The starting design is an antibody Fv, with a heavy chain (HC) and a light chain (LC), set against a largely helical face of an acyl carrier protein from an unclassified Flavobacterium.

Target: MDKAEFIEKVKEQFLDPVDDLGFDDNFRDFGSYDSLTGMTIMVMIKDEFGYDITEADYRNQKTIQQLFDLVTSRTA

Starting design: VH: QVQLVQSGPEVKKPGTSMKISCKASGFTSSYFLIQWVRQARGQRLEWIGWIHIRNGYTNYAQKFQERVTITRDMSTSTAYMELSSLRSEDTAVYYCAALEDLETGVDYWGQGTLVTVSS VL: DIQMTQSPSSLSASVGDRVTITCRASQSIDTLVNWYQQKPGRAPKLLIYATSNLQSGVPSRFSGSGSGTDFTLTISSLQPEDFATYYCQQLSWDQMTFGQGTKLEIK

Modelled complex:
């Protein structure tokens, strides 16, 4: 999965559309982000990459770029 | 007014499967989780798994991973939990509970469904 | 998997007593711990969410605290209606593990 596909998958987990979310934005600051958004993003990472991300590692990532870099570094 | 209504009690033989439903009403959207929890007589609460109603993602407790399937119908906001290869130790009350946000105190539980597994 | 160990497993107390029930996680966890009260034949009732927040309609004699591995539920002055079983639950994305429960009985 490339970075463009990854950010679209992340956006799908939000309650409301977040069309303006970019790679360098803090995604927790967008729209309807809540605990369920975070949970489904972590499940998406497990399903798409086979990576059981910890809540600590997830919480340390502020941007989609950082999250993608973490996920791909742990699965490359 | 949020309400969870579960399907009625069941009596099953060992080696068969059971499937119970949990219909959620009164939510403003399908953006919530249903978790399944069971309790055998005199025993602890045991978490089975959750499903997100809108996207269908699931997580299962490791103990149940090989025997449980949780599904949903988004249009009716109904979750289903199926447990296969039943044993007598699966005799319990099965609860569903809804979660809209883990950081607010929303607490909706179904009435419970007794499943009895006996020869 | 994360295990939640409650202590004590049971206790006897008198009306008016201060009661403390603890949960210990097998590894450090985030602050999302719920506490429930359960009476026989009934679904659990949420008392405390996110470790320390009192659920609406729950008497203020209930309080919660903790972080890391150690979490507590406190009842400041026990009332007759408080005799029940109490459970903690940790709520992480991949597991929502309950403690084994604490049965609180009248002395």
């Amino acid at each position: 999965m490339d970075k463009a596909e990854f950010i679209e998958k992340v956006k799908e987990q939000f309650l409301d559309p977040v069309d303006d979310l970019g790679f360098d934005d803090n995604f927790r600051d967008f729209g309807s982000y809540d605990s369920l958004t975070g949970m489904t993003i972590m499940v998406m990472i497990k399903d798409e990459f086979g990576y059981d991300i910890t809540e600590a590692d997830y919480r340390n990532q502020k941007t989609i770029q950082q999250l993608f870099d973490l996920v791909t570094s742990r699965t490359a | 007014q949020v309400q969870l209504v579960q399907s009625g009690p069941e009596v099953k033989k060992p080696g068969t499967s059971m499937k119970i439903s949990c219909k959620a009403s009164g939510f403003t959207s399908s953006y919530f989780l249903i978790q399944w929890v069971r309790q055998a007589r005199g025993q602890r609460l045991e978490w089975i798994g959750w499903i997100h109603i809108r996207n269908g993602y699931t997580n299962y407790a490791q103990k149940f991973q090989e025997r449980v399937t949780i599904t949903r119908d988004m249009s009716t906001s109904t979750a289903y939990m199926e447990l296969s290869s039943l044993r007598s130790e699966d005799t319990a009350v099965y609860y569903c509970a809804a979660l809209e946000d883990l950081e607010t105190g929303v607490d909706y539980w179904g009435q419970g469904t007794l499943v009895t597994v006996s020869s | 998997d994360i295990q939640m160990t409650q202590s004590p497993s049971s206790l006897s107390a008198s009306v008016g007593d201060r009661v403390t029930i603890t949960c210990r996680a097998s590894q450090s966890i985030d602050t999302l711990v719920n506490w429930y009260q359960q009476k026989p034949g009934r679904a659990p009732k949420l008392l405390i969410y996110a470790t320390s927040n009192l659920q609406s309609g729950v008497p203020s004699r209930f309080s919660g605290s903790g972080s890391g591995t150690d979490f507590t539920l406190t009842i400041s002055s026990l009332q007759p209606e408080d005799f029940a079983t109490y459970y903690c639950q940790q709520l992480s994305w991949d597991q929502m593990t309950f403690g084994q429960g604490t049965k609180l009985e009248i002395k």

Every structure here is computed rather than measured, and each effect on binding is a judgment drawn from the predicted interface. Numbering runs sequentially along each chain, and residues without an HC or LC label belong to the target.

At one end of the site, HC Y31 and HC R54 reach the stretch from E12 to L15, while HC D101 and HC L102 sit against S35. In the middle, HC L33, HC W50, HC H52 and HC Y57 cover a mostly nonpolar helix surface running from L36 to M44. At the other end, LC W93 spreads from M39 to E55, and LC D30 pairs with R59. Each step makes one or more swaps in the baseline, the best design so far.

Step 1 combines HC F32→I, HC Y57→R, LC D30→E and LC M96→I, and computed binding goes down sharply. In CDR-H2, HC Y57 lay across V43, M44 and D47. The arginine forms salt bridges with D47 and E48, but leaves V43 and comes near the like charge of K9. HC I32 gains packing on L15 and L36, LC E30 keeps the R59 pairing, and LC I96 lets go of M39. HC Y31 also loses its hold on Q13, F14 and L15, which may matter more than the new charge pairs.

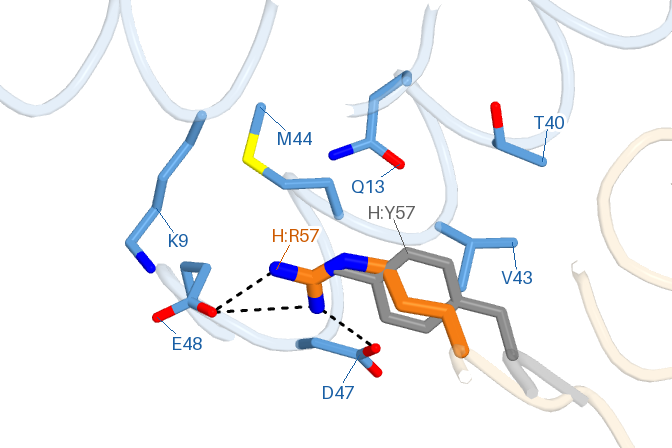
HC Y57→R near K9, V43, M44, D47 and E48, with the old side chain gray, the new one orange and target residues blue. The close-ups each come from a single predicted structure, whose polar contacts are dashed; a bond that most other predictions lack is treated as absent in the text.

Step 2, HC L33→V in CDR-H1, is predicted to be neutral. Valine reaches L36 and M39 as leucine did, so a shorter hydrophobic side chain seems adequate, although a few contacts lapse elsewhere. The baseline keeps leucine.

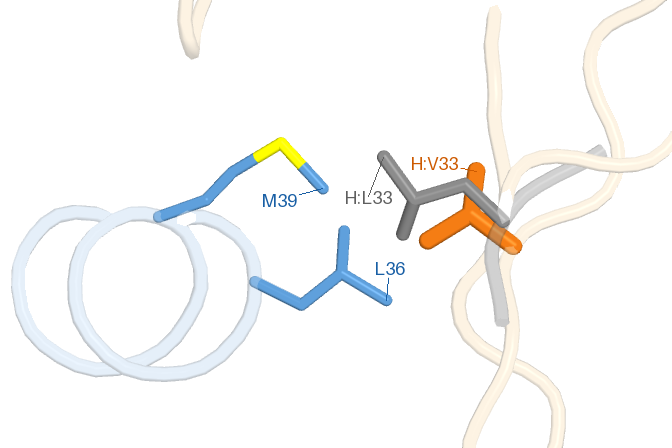
HC L33→V beside L36 and M39.

Step 3 brings HC S29→N with LC D30→S, LC S92→F and LC D94→L, and the modelled interface improves. In CDR-L3, LC D94 had no stable contact, whereas leucine settles on M39, M42 and V43 as LC W93 withdraws from M39 and V43. Covering that greasy patch with leucine is a plausible source of the gain, though it is not tested alone. LC F92 rests on E55, LC S30 gives up the R59 salt bridge, and HC 29 only grazes L15 either way. All four swaps enter the baseline.

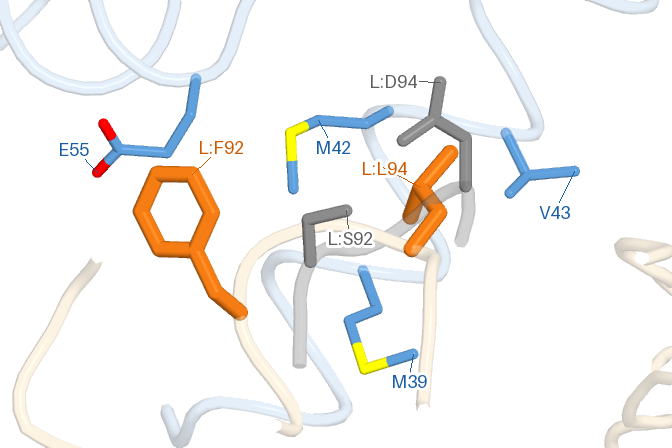
LC D94→L and LC S92→F with M39, M42, V43 and E55.

In step 4, HC R54→L is computed to be unfavorable. This CDR-H2 arginine hydrogen-bonds to the backbone of E12, F14 and L15, where a helix runs out into a loop. Leucine has no side-chain donor for those carbonyls and finds no lasting contact of its own.

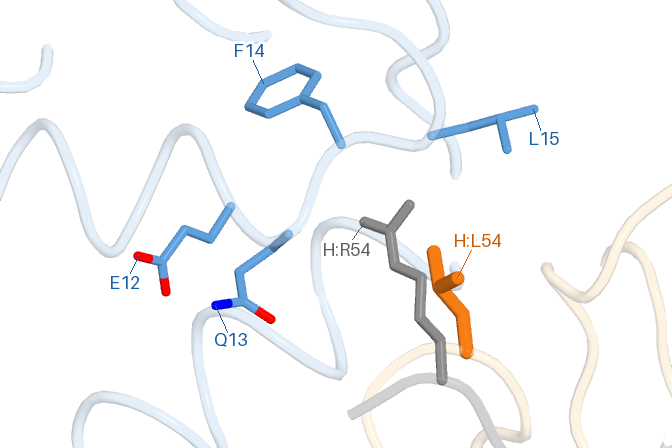
HC R54→L next to E12, Q13, F14 and L15.

Step 5 pairs HC R54→H with HC D101→E, and computed binding goes down. Histidine can donate hydrogen bonds, but it is probably too short to reach the backbone that arginine held. In CDR-H3, glutamate escapes the like-charge approach to D34 without gaining a partner. The result agrees with step 4, though either swap could contribute.

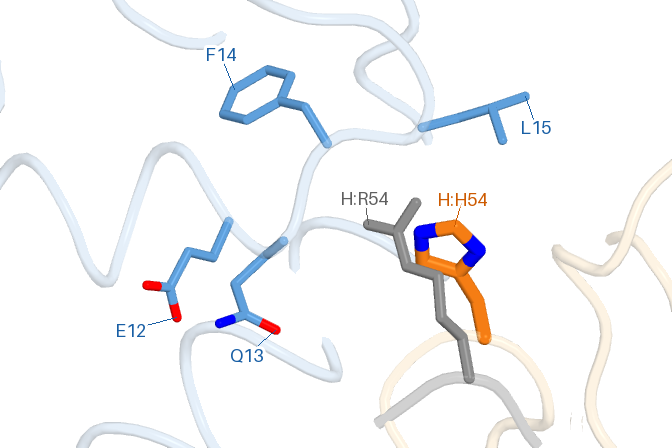
HC R54→H and the target stretch from E12 to L15.

Step 6 makes HC Y31→K, HC L33→G, HC Y57→W and HC L102→K, a set predicted to be strongly deleterious. The complex can no longer be placed with confidence, so there are no new contacts to read. Between them, the old residues covered F14, L15, L36, M39, V43 and M44. Putting charges and a glycine against so much nonpolar surface is a likely cause.

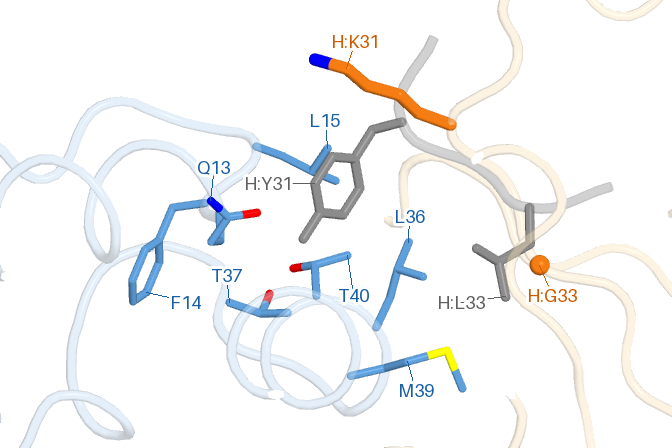
HC Y31→K and HC L33→G with F14, L15, L36, T37 and M39.

With LC W93→G and LC M96→L in step 7, computed binding goes up. The tryptophan lay against M42, T54 and E55, while glycine merely brushes E55, and LC L96 has less contact with M39 than methionine had. The gains appear in CDR-H3, where HC D101 and HC L102 now hydrogen-bond to S35. Perhaps a less bulky CDR-L3 lets the whole Fv seat better. Both swaps are carried forward.

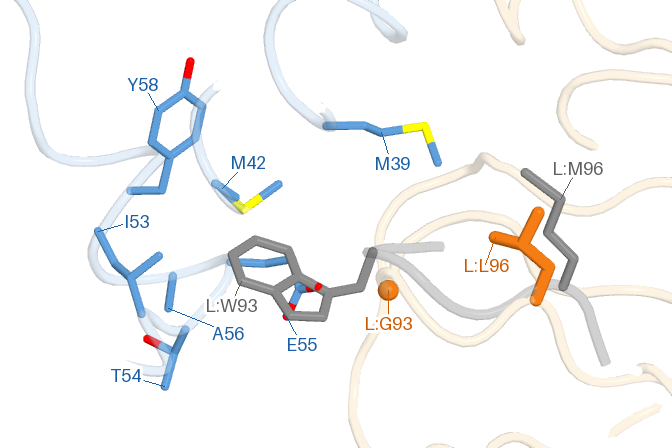
LC W93→G and LC M96→L near M39, M42, T54 and E55.

Step 8 is HC Y31→I, and the modelled interface deteriorates badly. This CDR-H1 tyrosine packs against F14, L15 and L36 and hydrogen-bonds to the Q13 backbone and to T37. Isoleucine keeps none of this, suggesting that hydrophobicity alone cannot replace the reach and polar tip of the ring.

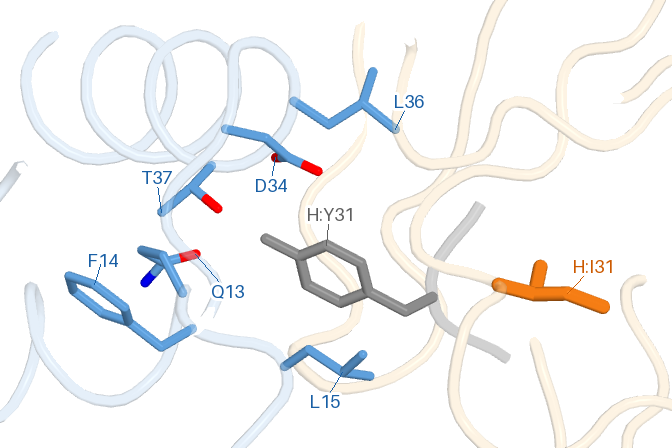
HC Y31→I among Q13, F14, L15, L36 and T37.

Step 9, LC F92→S, is predicted to be beneficial. Phenylalanine leaned on E55 and R59, while serine hydrogen-bonds to E55, arguably a better match for a carboxylate. Elsewhere, the LC L94 backbone releases E55 and HC Y57 shifts from D47 toward T40. The starting serine thus returns to the baseline, a reminder that a successful set of swaps, as in step 3, can include one worth undoing later.

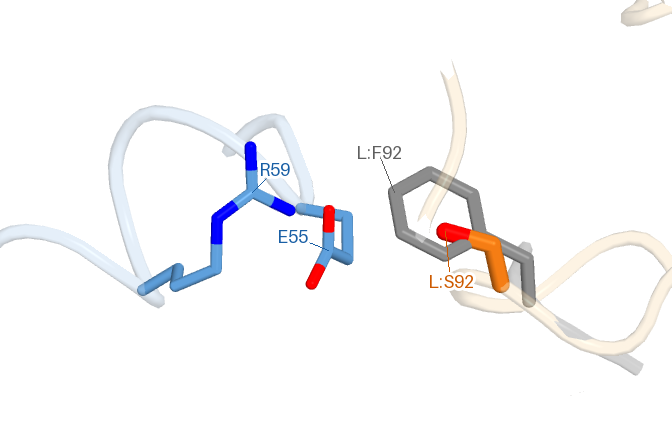
LC F92→S beside E55 and R59.

Step 10 applies HC Y31→I to this updated baseline, and computed binding again falls steeply. Isoleucine now reaches L15, but the hydrogen bonds to Q13 and T37 are gone, and HC R54 loses the E12 backbone. Seeing the same penalty in two backgrounds strengthens the case that this position matters.

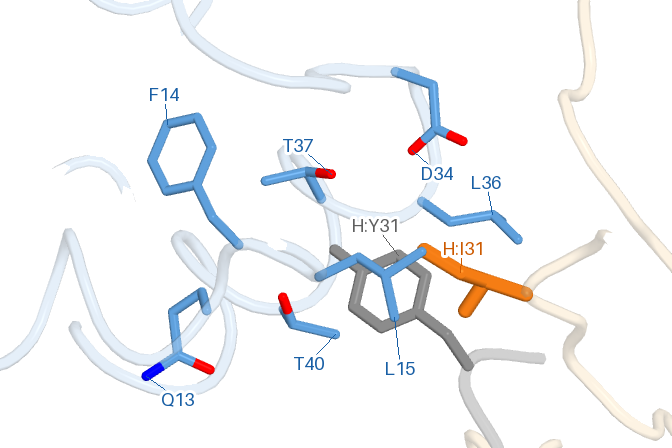
HC Y31→I with Q13, F14, L15, L36 and T37.

HC T58→V, in step 11, leaves computed binding essentially unchanged. Both side chains sit at the fringe of CDR-H2 and hardly meet V43, so trading a hydroxyl for a methyl has little to act on. Threonine stays.

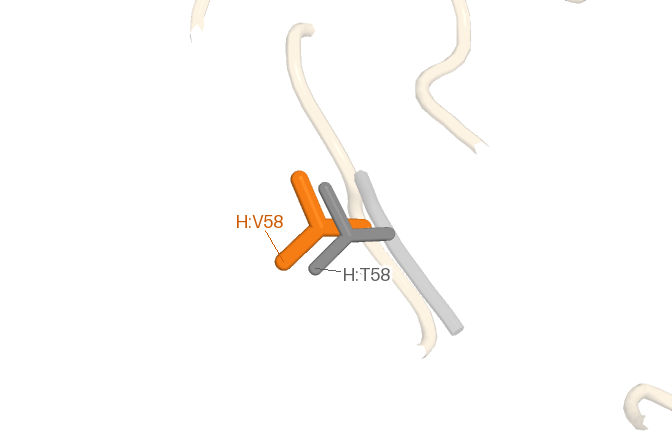
HC T58→V, with no target residue near enough to be drawn.

Step 12 combines HC F32→L, HC L33→G, HC T58→A and LC L94→F, and is computed to be highly unfavorable. No reliable binding geometry emerges. HC F32 and HC T58 were marginal contacts, so suspicion falls on HC L33, which covered L36 and M39, and LC L94, which covered M39, M42 and V43. Glycine at HC 33 also featured in step 6, but is never tested alone.

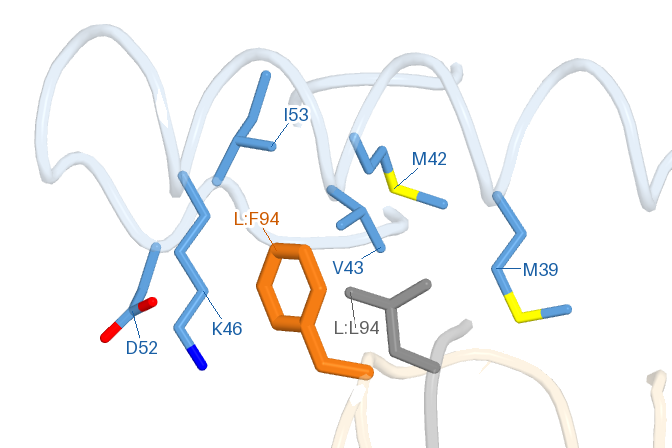
LC L94→F near M39, M42, V43 and K46.

In step 13, HC Y57→F, HC D101→G, HC L102→T and LC L96→S together send computed binding far down. The placement is again too uncertain to interpret. The swaps alter both CDR-H3 residues that held S35, remove the hydroxyl from the ring over T40, V43 and M44, and put a polar group near M39. Their effects cannot be separated.

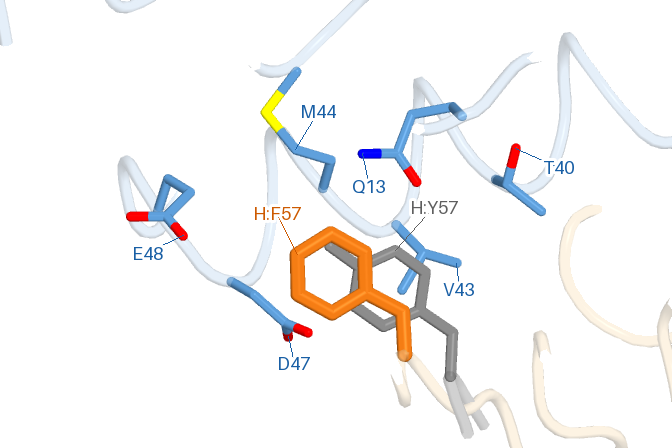
HC Y57→F with T40, V43, M44 and D47.

Step 14 introduces HC Y31→H, HC R54→W, HC L102→N and LC L96→I, and the modelled interface deteriorates severely. Histidine keeps L15 and L36 and hydrogen-bonds to D34 instead of Q13 and T37. Tryptophan lies against Q13, F14 and L15 but makes none of the arginine's backbone bonds. HC N102 loses S35, and LC I96 has no steady partner. Polar anchoring is thus reduced on both sides of HC 31, which may explain the size of the drop.

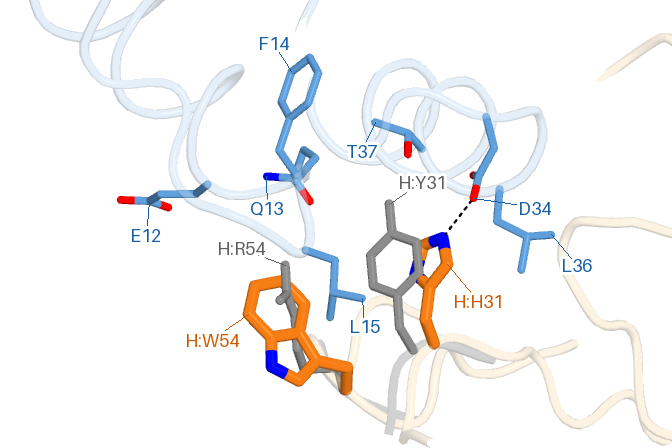
HC Y31→H and HC R54→W with E12, Q13, F14, L15, D34 and L36.

Step 15, HC N29→F with LC G93→S, is predicted to be markedly deleterious. Neither position makes much contact before or after, so local contacts do not explain it. HC Y31 does lose Q13, F14 and L36, hinting at an indirect change in loop shape or seating.

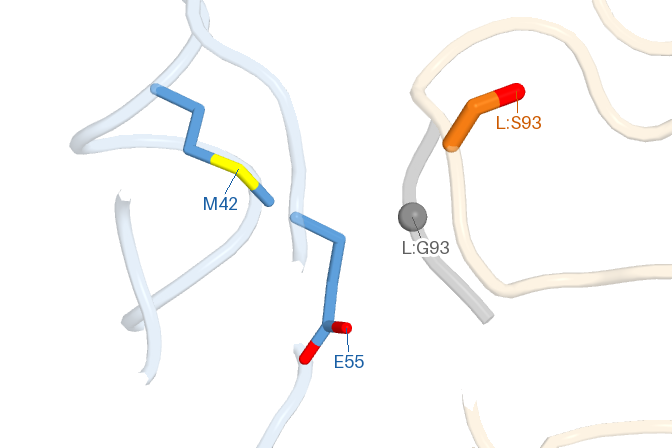
LC G93→S near M42 and E55.

For HC L102→A and LC L94→F in step 16, computed binding goes down. Alanine preserves the backbone hydrogen bond to S35 but not the packing. Phenylalanine keeps M42 and V43 and trades M39 for K46, while HC L33 also slips off M39. Poorer coverage of that methionine and of S35 is a reasonable reading.

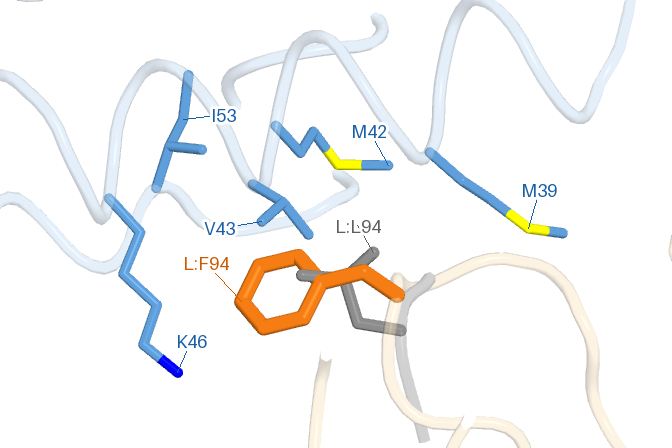
LC L94→F against M39, M42, V43 and K46.

Step 17 makes HC Y31→F, LC G93→A, LC L94→E and LC L96→F, and the combination is computed to be very unfavorable. HC F31 packs much as tyrosine did but lacks the hydrogen bonds to Q13 and T37. LC E94 abandons M39 and M42 and brings its charge near the acidic D52. LC A93 only skims M39, and although LC F96 packs there, that evidently does not compensate.

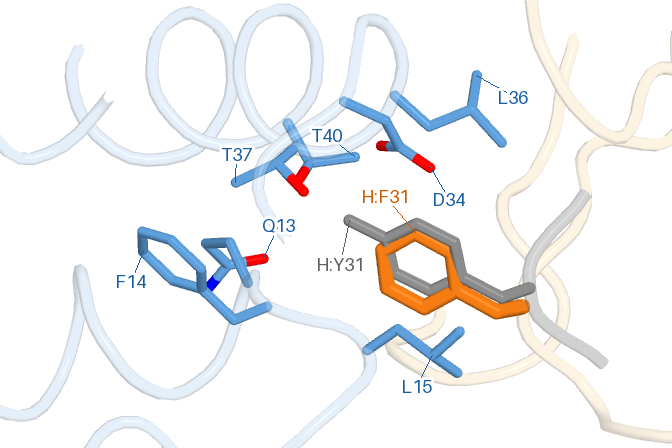
HC Y31→F among Q13, F14, L15, L36 and T37.

Step 18 pairs HC Y31→H with LC S92→T and is predicted to be neutral. Histidine again sits on L15 and L36 and bonds to D34, while threonine touches E55 without the serine's hydrogen bond. Unless the two swaps offset each other, a ring with a polar group can stand in for tyrosine, and the loss in step 14 probably owes more to the other swaps. The baseline is unchanged.

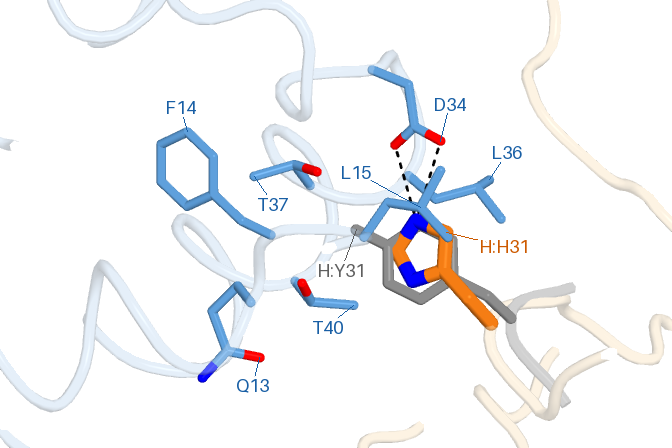
HC Y31→H with L15, D34, L36 and T37.

The best design is therefore the one from step 9, which differs from the start by HC S29→N, LC D30→S, LC W93→G, LC D94→L and LC M96→L. Its interface is confidently modelled, and its predicted binding is far better than the starting design's.

Final design: VH: QVQLVQSGPEVKKPGTSMKISCKASGFTNSYFLIQWVRQARGQRLEWIGWIHIRNGYTNYAQKFQERVTITRDMSTSTAYMELSSLRSEDTAVYYCAALEDLETGVDYWGQGTLVTVSS VL: DIQMTQSPSSLSASVGDRVTITCRASQSISTLVNWYQQKPGRAPKLLIYATSNLQSGVPSRFSGSGSGTDFTLTISSLQPEDFATYYCQQLSGLQLTFGQGTKLEIK

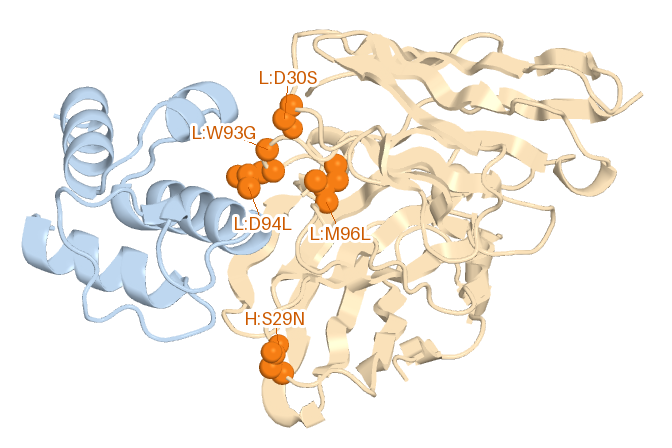
The whole final complex, with the target pale blue, the binder pale orange and the side chains that differ from the start as orange spheres.

For this target, the predictions favor polar anchors around a hydrophobic center. HC 31 wants a ring that can also hydrogen-bond, with tyrosine best supported and histidine apparently tolerated. HC 54 wants arginine, for the backbone of E12, F14 and L15. The helix surface from L36 to M44 suits leucine or valine at HC 33 and leucine at LC 94, alongside the rings of HC W50, HC H52 and HC Y57. HC D101 and HC L102 hold S35, though their value is only tested in combinations. Near E55, small residues are preferred: serine at LC 92 and, together with LC L96, glycine at LC 93.

The predictions argue most directly against aliphatic replacements for HC Y31 or HC R54, and against phenylalanine at LC 92. With less certainty, they also discourage glycine at HC 33, a charge or a large ring at LC 94, and giving up nonpolar coverage for salt bridges at the rim.